The target is the NADP-dependent 3-hydroxy acid dehydrogenase YdfG from a Betaproteobacteria bacterium.

Target sequence: MMSRAVLPHMLKANSGRIITVTTSLGTMVREGYLLYGSSKAAAESSMAVLAADLKGTGVTANVLVPGGVTDTPLVGDAGDRSKMLRPEIMVPPLLWLVSDEADTVSGRRFIAADWDTRLLPAEAAEAAGAPVAWLSIARMPIEPG

Starting minibinder, 78 residues: QPSDTATLRFRDENGERFTLVLSKRYGLRLHRDDDDDSGITLISARVARDKDGNPTQFFLTLRMKNGRERPVLIRVPQ

Folding the sequences together gives this model.
Amino acid sequence: MMSRAVLPHMLKANSGRIITVTTSLGTMVREGYLLYGSSKAAAESSMAVLAADLKGTGVTANVLVPGGVTDTPLVGDAGDRSKMLRPEIMVPPLLWLVSDEADTVSGRRFIAADWDTRLLPAEAAEAAGAPVAWLSIARMPIEPG
Amino acid sequence: QPSDTATLRFRDENGERFTLVLSKRYGLRLHRDDDDDSGITLISARVARDKDGNPTQFFLTLRMKNGRERPVLIRVPQ
């Protein structure tokens, strides 16, 4: 489903960018969002694994969260039109993620709404980004003694 | 879903600048604009859709400013 031709092609070229669009962590676990939230959480988890598997290659895997005014499913069609009125928030982080500057950037999540275009791109990414999924609170459940 | 939009700006092989808007609701949209020059050219784009016709994956091949071709996959799961 991650198209078998896509990943092998990227690995053969030793170049590629896999970017998965998800939602905020708060939205993933909101009441009433069982299918939507779990689907996005699964996508983010799969990107964490994929990024780990791709270490040492020229292929990177990252998560991009729009994070705008209507980052909630309760905003129906009106909310959808609101997000269409500001498609530009995704542009700076997307352009950076596909660029050569991001060759070693992998396993991260970035909130586009937090991306400050007044900063240098690397500084914007540091401020708007974090380890993908919930790795900042992860620990191995069993450790050698 | 409001957070399922992706936008990319680049230059095609003929030097025209445009914005690529990727969303589940509207699919892949290309239109010219006068935005800043990224130096990136879109070579190809293909869209995969779910059973309801909603776009879920965008397969792009970009030509970077240095001439390197870079495959890009943008996933919008659900």

All structures and binding effects described here are computed predictions, and none has been measured.

## Mutant 1: Gln57Glu

Gln57, in strand 5 of the binder, hydrogen bonds to the backbone of target Met1. With glutamate here, predicted binding is about the same, so the starting sequence remains the working design. The binder shifts, letting Glu57 rest against target Met2 and hydrogen bond to Ser3, while binder Arg70 loses its hydrogen bond to target Ser15. This looks like an even trade.

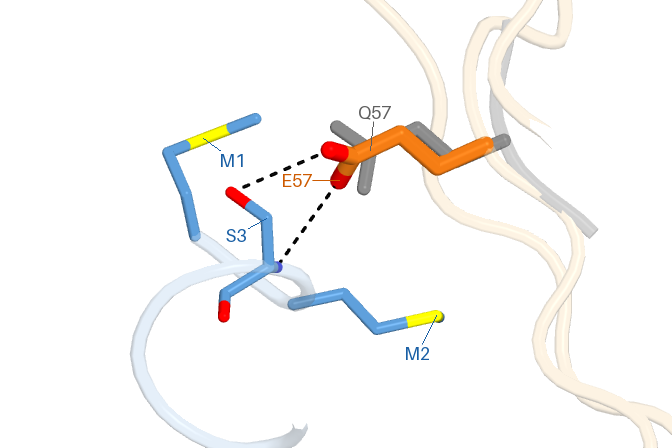
Gln57Glu near target Met1, Met2 and Ser3, with the old side chain gray, the new one orange and target residues blue. Throughout, dashed lines are the polar contacts of just the one model drawn; only those that persist from model to model count as bonds in the text.

## Mutant 2: Pro2Arg

Pro2 lies in the binder's N-terminal loop and only grazes target Thr70. The arginine mutant is predicted to bind about equally well and is not kept. Although the pose moves, Arg2 finds no lasting partner, which probably explains why the added charge does so little.

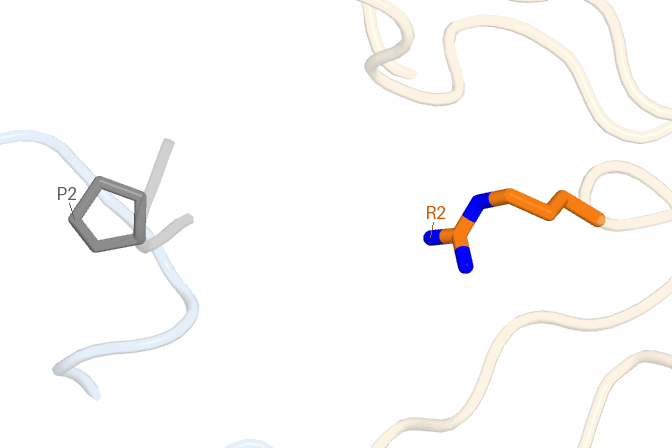
Pro2Arg, with the old binder superimposed on the new pose and no target residue near enough to draw.

## Mutant 3: Pro71Leu and Gln78His

Binder Pro71, in strand 6, sits against target His9, Met10, Ser15 and Gly16 and pairs with the backbone of Arg17. The binder's last residue, Gln78, just brushes target Ser39. Together the substitutions leave predicted binding essentially unchanged, and neither is retained.

Leu71 preserves the backbone pairing and the contacts with target His9 and Met10, exchanging Ser15 and Gly16 for Val6. The backbone of His78 hydrogen bonds to target Ser39. Position 71 seems to accept another nonpolar residue while the strand pairing holds.

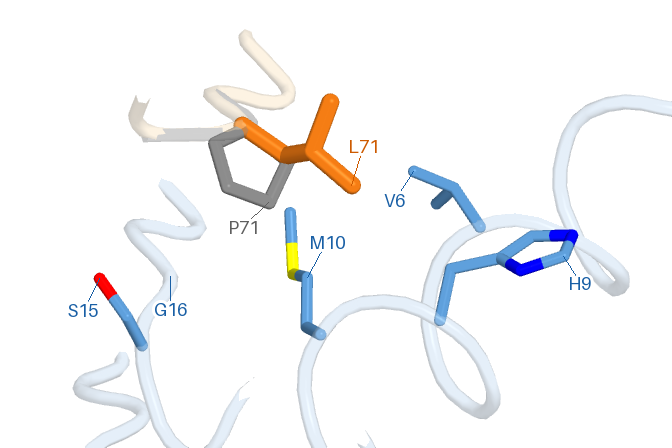
Pro71Leu beside target Val6, His9, Met10, Ser15 and Gly16.

## Mutant 4: Asp4Ile

Asp4, in the binder's opening loop, has no consistent target contact at this stage. Isoleucine makes neither a better nor a poorer predicted binder, so aspartate stays. In a shifted pose, Ile4 meets target Val21 and binder Thr7 reaches target Pro87, but binder Phe59 leaves target Ser3. The added nonpolar contact apparently brings no net benefit.

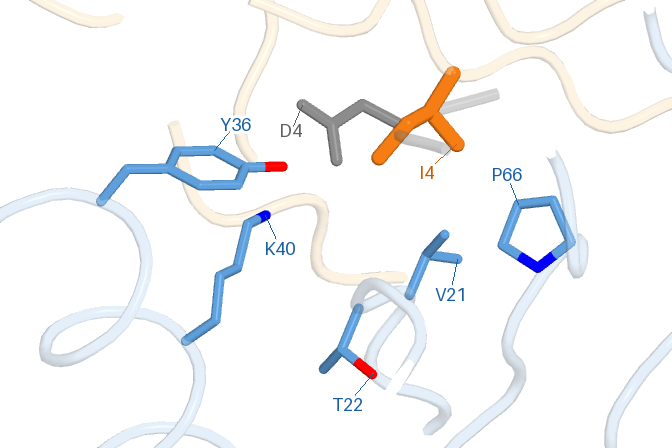
Asp4Ile with target Val21, Thr22, Tyr36, Lys40 and Pro66.

## Mutant 5: Arg9Phe

Arg9, in binder strand 1, forms a salt bridge with target Glu88. Replacing it with phenylalanine has little effect on predicted binding, and the substitution is dropped. The ring settles on no target residue. Since the salt bridge disappears with nothing in its place, it probably contributes little, as is common for ion pairs that compete with water.

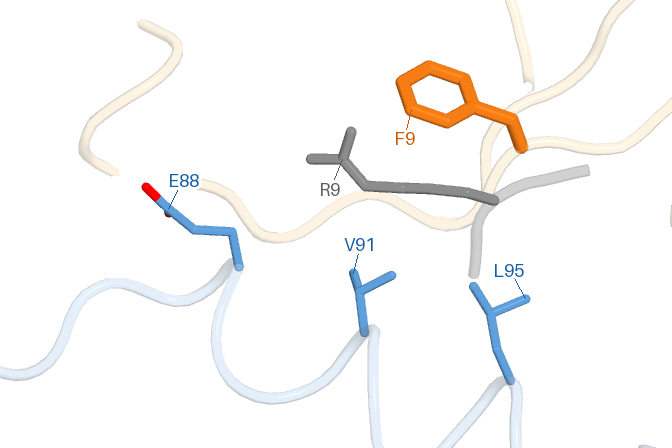
Arg9Phe near target Glu88, Val91 and Leu95.

## Mutant 6: Thr7Val and Phe59Val

Thr7 in binder strand 1 contacts target Val91, and Phe59 in strand 5 covers target Ser3 and Val6. The double mutant is predicted to bind much like the working design, which stands.

Val7 has no stable contact, while Val59 touches target Met2 and Val6. Binder Arg46 also reaches target Met2, and binder Gln57 gains hydrogen bonding to target Ser3. These adjustments may make up for the missing ring, though the effects of the two substitutions cannot be separated.

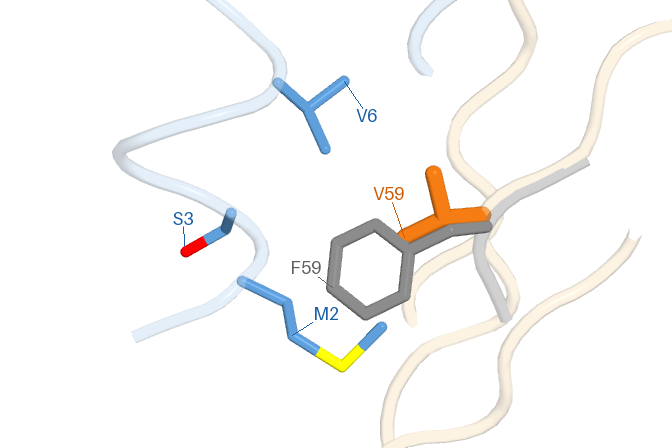
Phe59Val beside target Met2, Ser3 and Val6.

## Mutant 7: Arg70Asp and Pro77Tyr

Arg70, in binder strand 6, forms salt bridges with target Asp100 and Asp103, hydrogen bonds to Ser15 and the Val98 backbone, and lies against the similarly charged Arg17. Pro77, in the binder's C-terminal loop, touches target Thr20 and Ala43, and its backbone hydrogen bonds to Lys40. The pair is predicted to diminish binding and is discarded.

The pose shifts, and Asp70 gains a salt bridge to target Arg17 but sits near the negative Asp103, with the arginine's salt bridges gone. Binder Arg68 switches from target Asp100 to Asp103, close to Arg17. Tyr77 keeps the proline's contacts and adds backbone pairing with target Val21. The charge reversal beside an acidic loop is the likelier cause, but it is not tested alone.

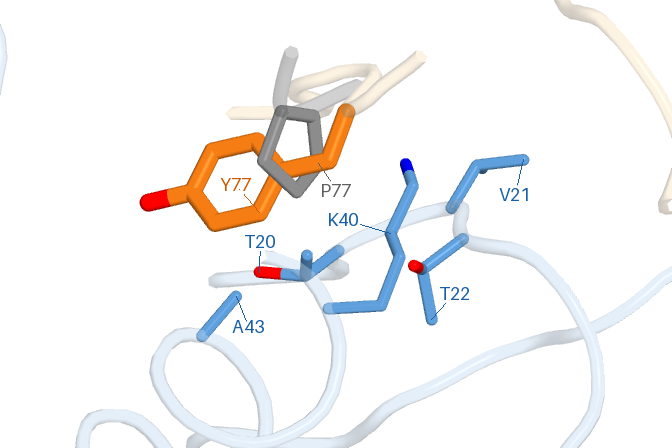
Pro77Tyr with target Thr20, Val21, Thr22, Lys40 and Ala43.

## Mutant 8: Pro77Asp

Here binder Pro77, which rests on target Thr20 and Ala43, is replaced by itself. Predicted binding holds level, and proline is retained. Asp77 gives up that packing but forms a salt bridge with target Lys40 and pairs with the Val21 backbone. Polar gains plausibly offset the lost nonpolar contact.

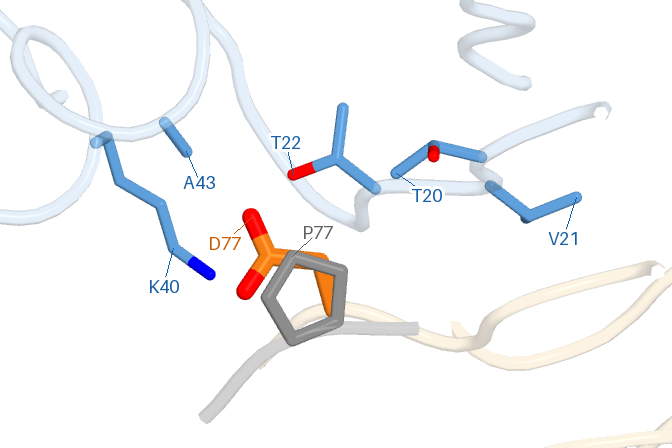
Pro77Asp among target Thr20, Val21, Thr22, Lys40 and Ala43.

## Mutant 9: Thr7Ala and Thr19Leu

Binder Thr7 leans on target Val91, whereas Thr19, in binder strand 2, has no regular partner on the target. This mutant is predicted to bind more tightly and becomes the working design.

Ala7 now contacts target Pro87, Leu19 lies against target Glu88, and binder Pro2 picks up target Tyr36. A smaller side chain at 7 and a longer one at 19 may fit the sheet more snugly to this target helix. Either substitution, or both, could be responsible.

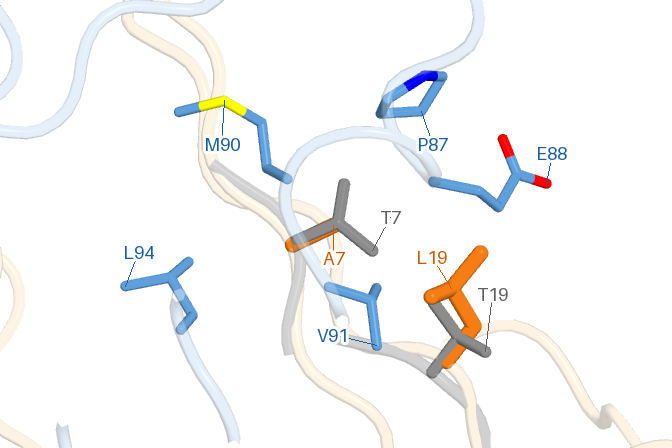
Thr7Ala and Thr19Leu with target Pro87, Glu88, Met90, Val91 and Leu94.

## Mutant 10: Leu19Glu

The binder's new Leu19, in contact with target Glu88, becomes glutamate. The result is a poorer predicted binder, so leucine stays. Glu19 only skims target Pro87, and the pose shifts. Binder Gln1 and Pro2 leave target Tyr36, and binder Asp4 loses a salt bridge that it makes with target Lys40 in the working design. Repulsion from Glu88, along with lost packing, is a reasonable explanation.

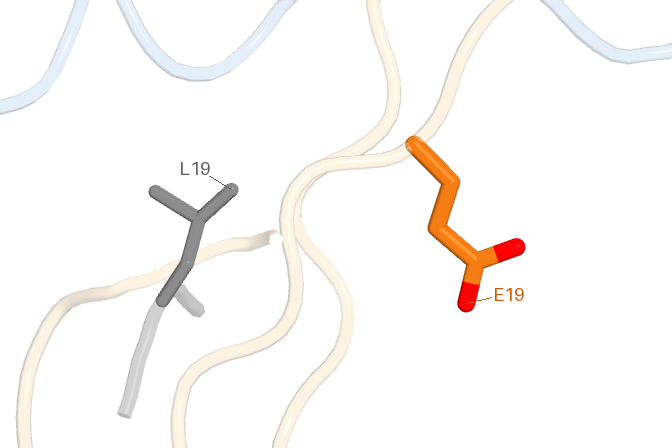
Leu19Glu, with the old binder overlaid on the new pose and no target residue close enough to show.

## Mutant 11: Thr5Val

Thr5, in binder strand 1, sits against target Pro87, and valine swaps its hydroxyl for a methyl group. The substitution is predicted to boost binding and joins the working design.

Val5 itself makes only glancing contact with target Pro66, Pro87 and Met90. Binder Asp4 moves from target Lys40 to Pro87, binder Ala6 meets target Met90, and the N-terminal contacts with target Tyr36 disappear. The contacts do not clearly explain the gain, though removing a hydroxyl from nonpolar surroundings may lower the cost of shedding water.

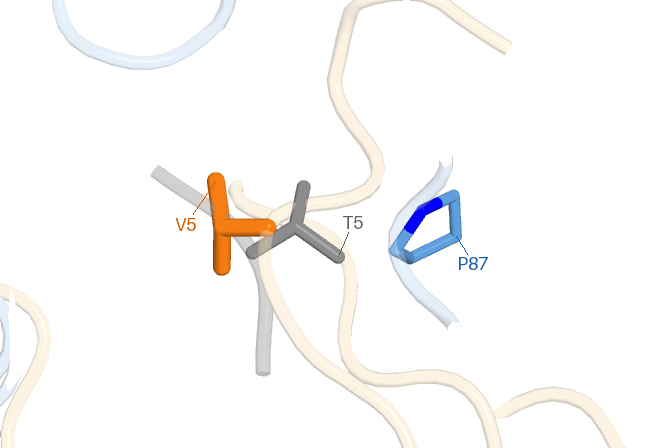
Thr5Val next to target Pro87.

## Mutant 12: Leu19Lys

Binder Leu19, still against target Glu88, now becomes lysine. Predicted binding is little changed, and the working design keeps leucine. Lys19 maintains the packing and adds a salt bridge to Glu88, while binder Arg9 loses touch with target Val91. Taken with the glutamate result, this suggests that position 19 suits a side chain with hydrocarbon reach and no negative charge.

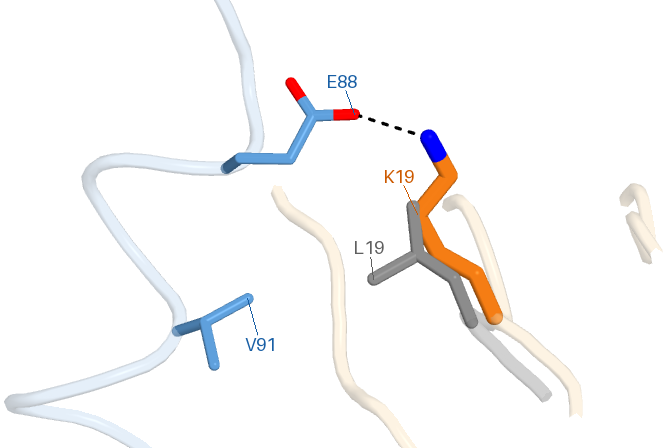
Leu19Lys near target Glu88 and Val91.

## Mutant 13: Ala6Val

Ala6, in binder strand 1, touches target Met90. With valine, the design is predicted to bind far more weakly, and alanine is kept. Val6 contacts target Val21 instead. Binder Val5 replaces Asp4 against target Pro87, and binder Ile74 reaches target Leu94. These exchanges hardly account for so large a loss, but a branched side chain may be too bulky for the strand to seat properly.

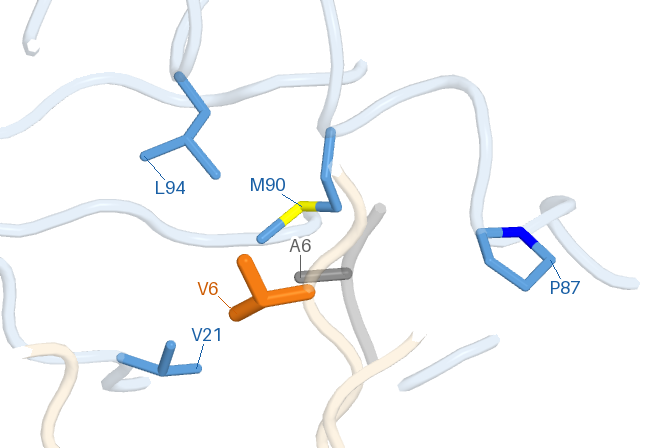
Ala6Val among target Val21, Pro87, Met90 and Leu94.

## Mutant 14: Ala6Phe and Pro77Glu

This mutant replaces both binder Ala6, on target Met90, and binder Pro77, on target Thr20 and Ala43. It is predicted to bind much worse and is set aside.

Phe6 touches target Met90 and Leu94. Glu77 contacts target Thr20 and Thr22 and pairs with the Val21 backbone, but loses the hydrogen bond to Lys40. Binder Leu73 also comes away from target Met2 and Val6. Crowding at position 6 would agree with the valine result, although Glu77 may share the blame.

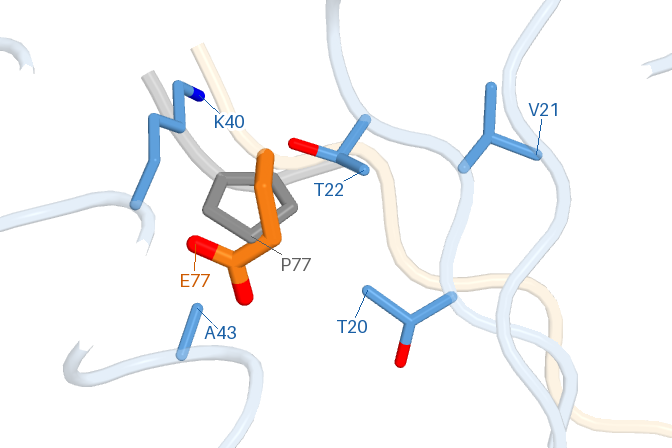
Pro77Glu beside target Thr20, Val21, Thr22, Lys40 and Ala43.

## Mutant 15: Ala7Val and Pro77Gln

Binder Ala7 rests on target Pro87, and binder Pro77 on target Thr20 and Ala43. Changing both gives a far poorer predicted binder, so neither substitution goes forward.

Val7 contacts target Pro87, Glu88 and Val91, but its neighbor Ala6 loses target Met90. Gln77 makes backbone hydrogen bonds to target Val21 and Thr22 without the proline's packing, and binder Arg75 and Val76 lose their packing against target Thr20 and Val21. Both regions may be loosened. Valine at 7 is tolerated in mutant 6 and aspartate at 77 in mutant 8, both on the starting sequence, so the cause is uncertain and may depend on context.

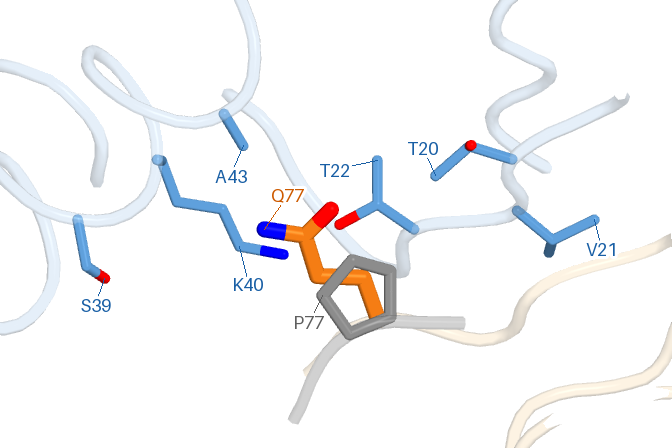
Pro77Gln with target Thr20, Val21, Thr22, Ser39, Lys40 and Ala43.

## Mutant 16: Leu8Trp

Leu8, in binder strand 1, lies against target Leu94. Tryptophan is predicted to bind more weakly and is not adopted. The indole spreads over target Leu94, Leu95 and Val98, and binder Ile74 gains contact with target Ile19. Broader contact does not explain a loss, but the large ring may fit only with strain.

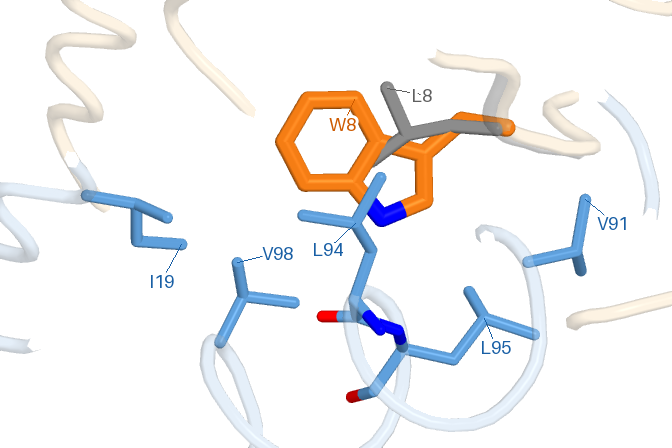
Leu8Trp near target Ile19, Val91, Leu94, Leu95 and Val98.

## Mutant 17: Arg75Ile

Arg75, in binder strand 6, pairs with the backbone of target Ile19 and Val21, and both touches and hydrogen bonds to Thr20. Isoleucine leaves predicted binding about where it is, and arginine stays. Ile75 loses the hydrogen bond to Thr20 but preserves the packing and backbone pairing, which are probably what matter here.

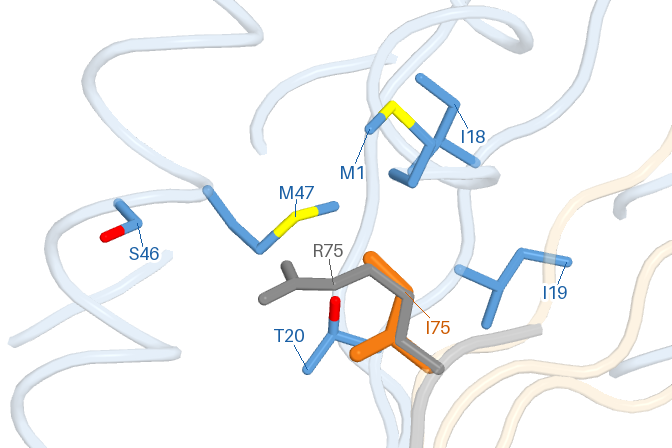
Arg75Ile with target Met1, Ile18, Ile19, Thr20, Ser46 and Met47.

## The final design and what the target wants

The best design overall is mutant 11, which carries Thr5Val, Thr7Ala and Thr19Leu. It is predicted to bind far more tightly than the starting design, and its interface is modelled with confidence.

Final sequence: QPSDVAALRFRDENGERFLLVLSKRYGLRLHRDDDDDSGITLISARVARDKDGNPTQFFLTLRMKNGRERPVLIRVPQ

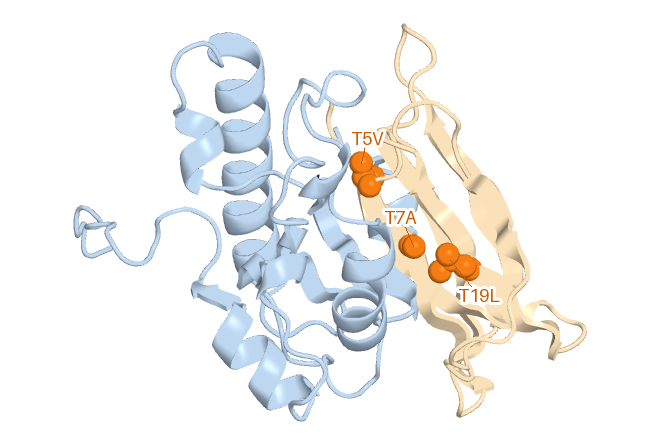
The whole final complex, with the target pale blue, the binder pale orange and side chains that differ from the start as orange spheres.

The predictions favor a binder that pairs a strand with target Arg17, Ile19 and Val21, here through the backbone of Pro71, Leu73 and Arg75. Nonpolar replacements at 71 and 75 are tolerated with that pairing intact. Alongside it, binder Phe59 and Leu73 cover the target's N-terminal region around Val6, and binder Leu62, Met64 and Val72 gather around target Val98. Positive side chains at binder 68 and 70 appear to suit the target's acidic loop at Asp100 and Asp103.

The predicted gains arise opposite the target helix that runs from Pro87. There the preferred binder has compact nonpolar side chains: valine at 5, alanine at 6 and leucine at 8, with alanine at 7 and leucine at 19 favored as a pair. Lysine serves about equally well at 19.

The predictions argue against enlarging binder position 6, placing tryptophan at 8, or putting a negative charge at 19. Reversing the charge at 70 and combining valine at 7 with glutamine at 77 also look unfavorable, though that evidence comes only from double mutants. Added salt bridges bring no clear predicted gain, so close fit appears to matter more on this surface.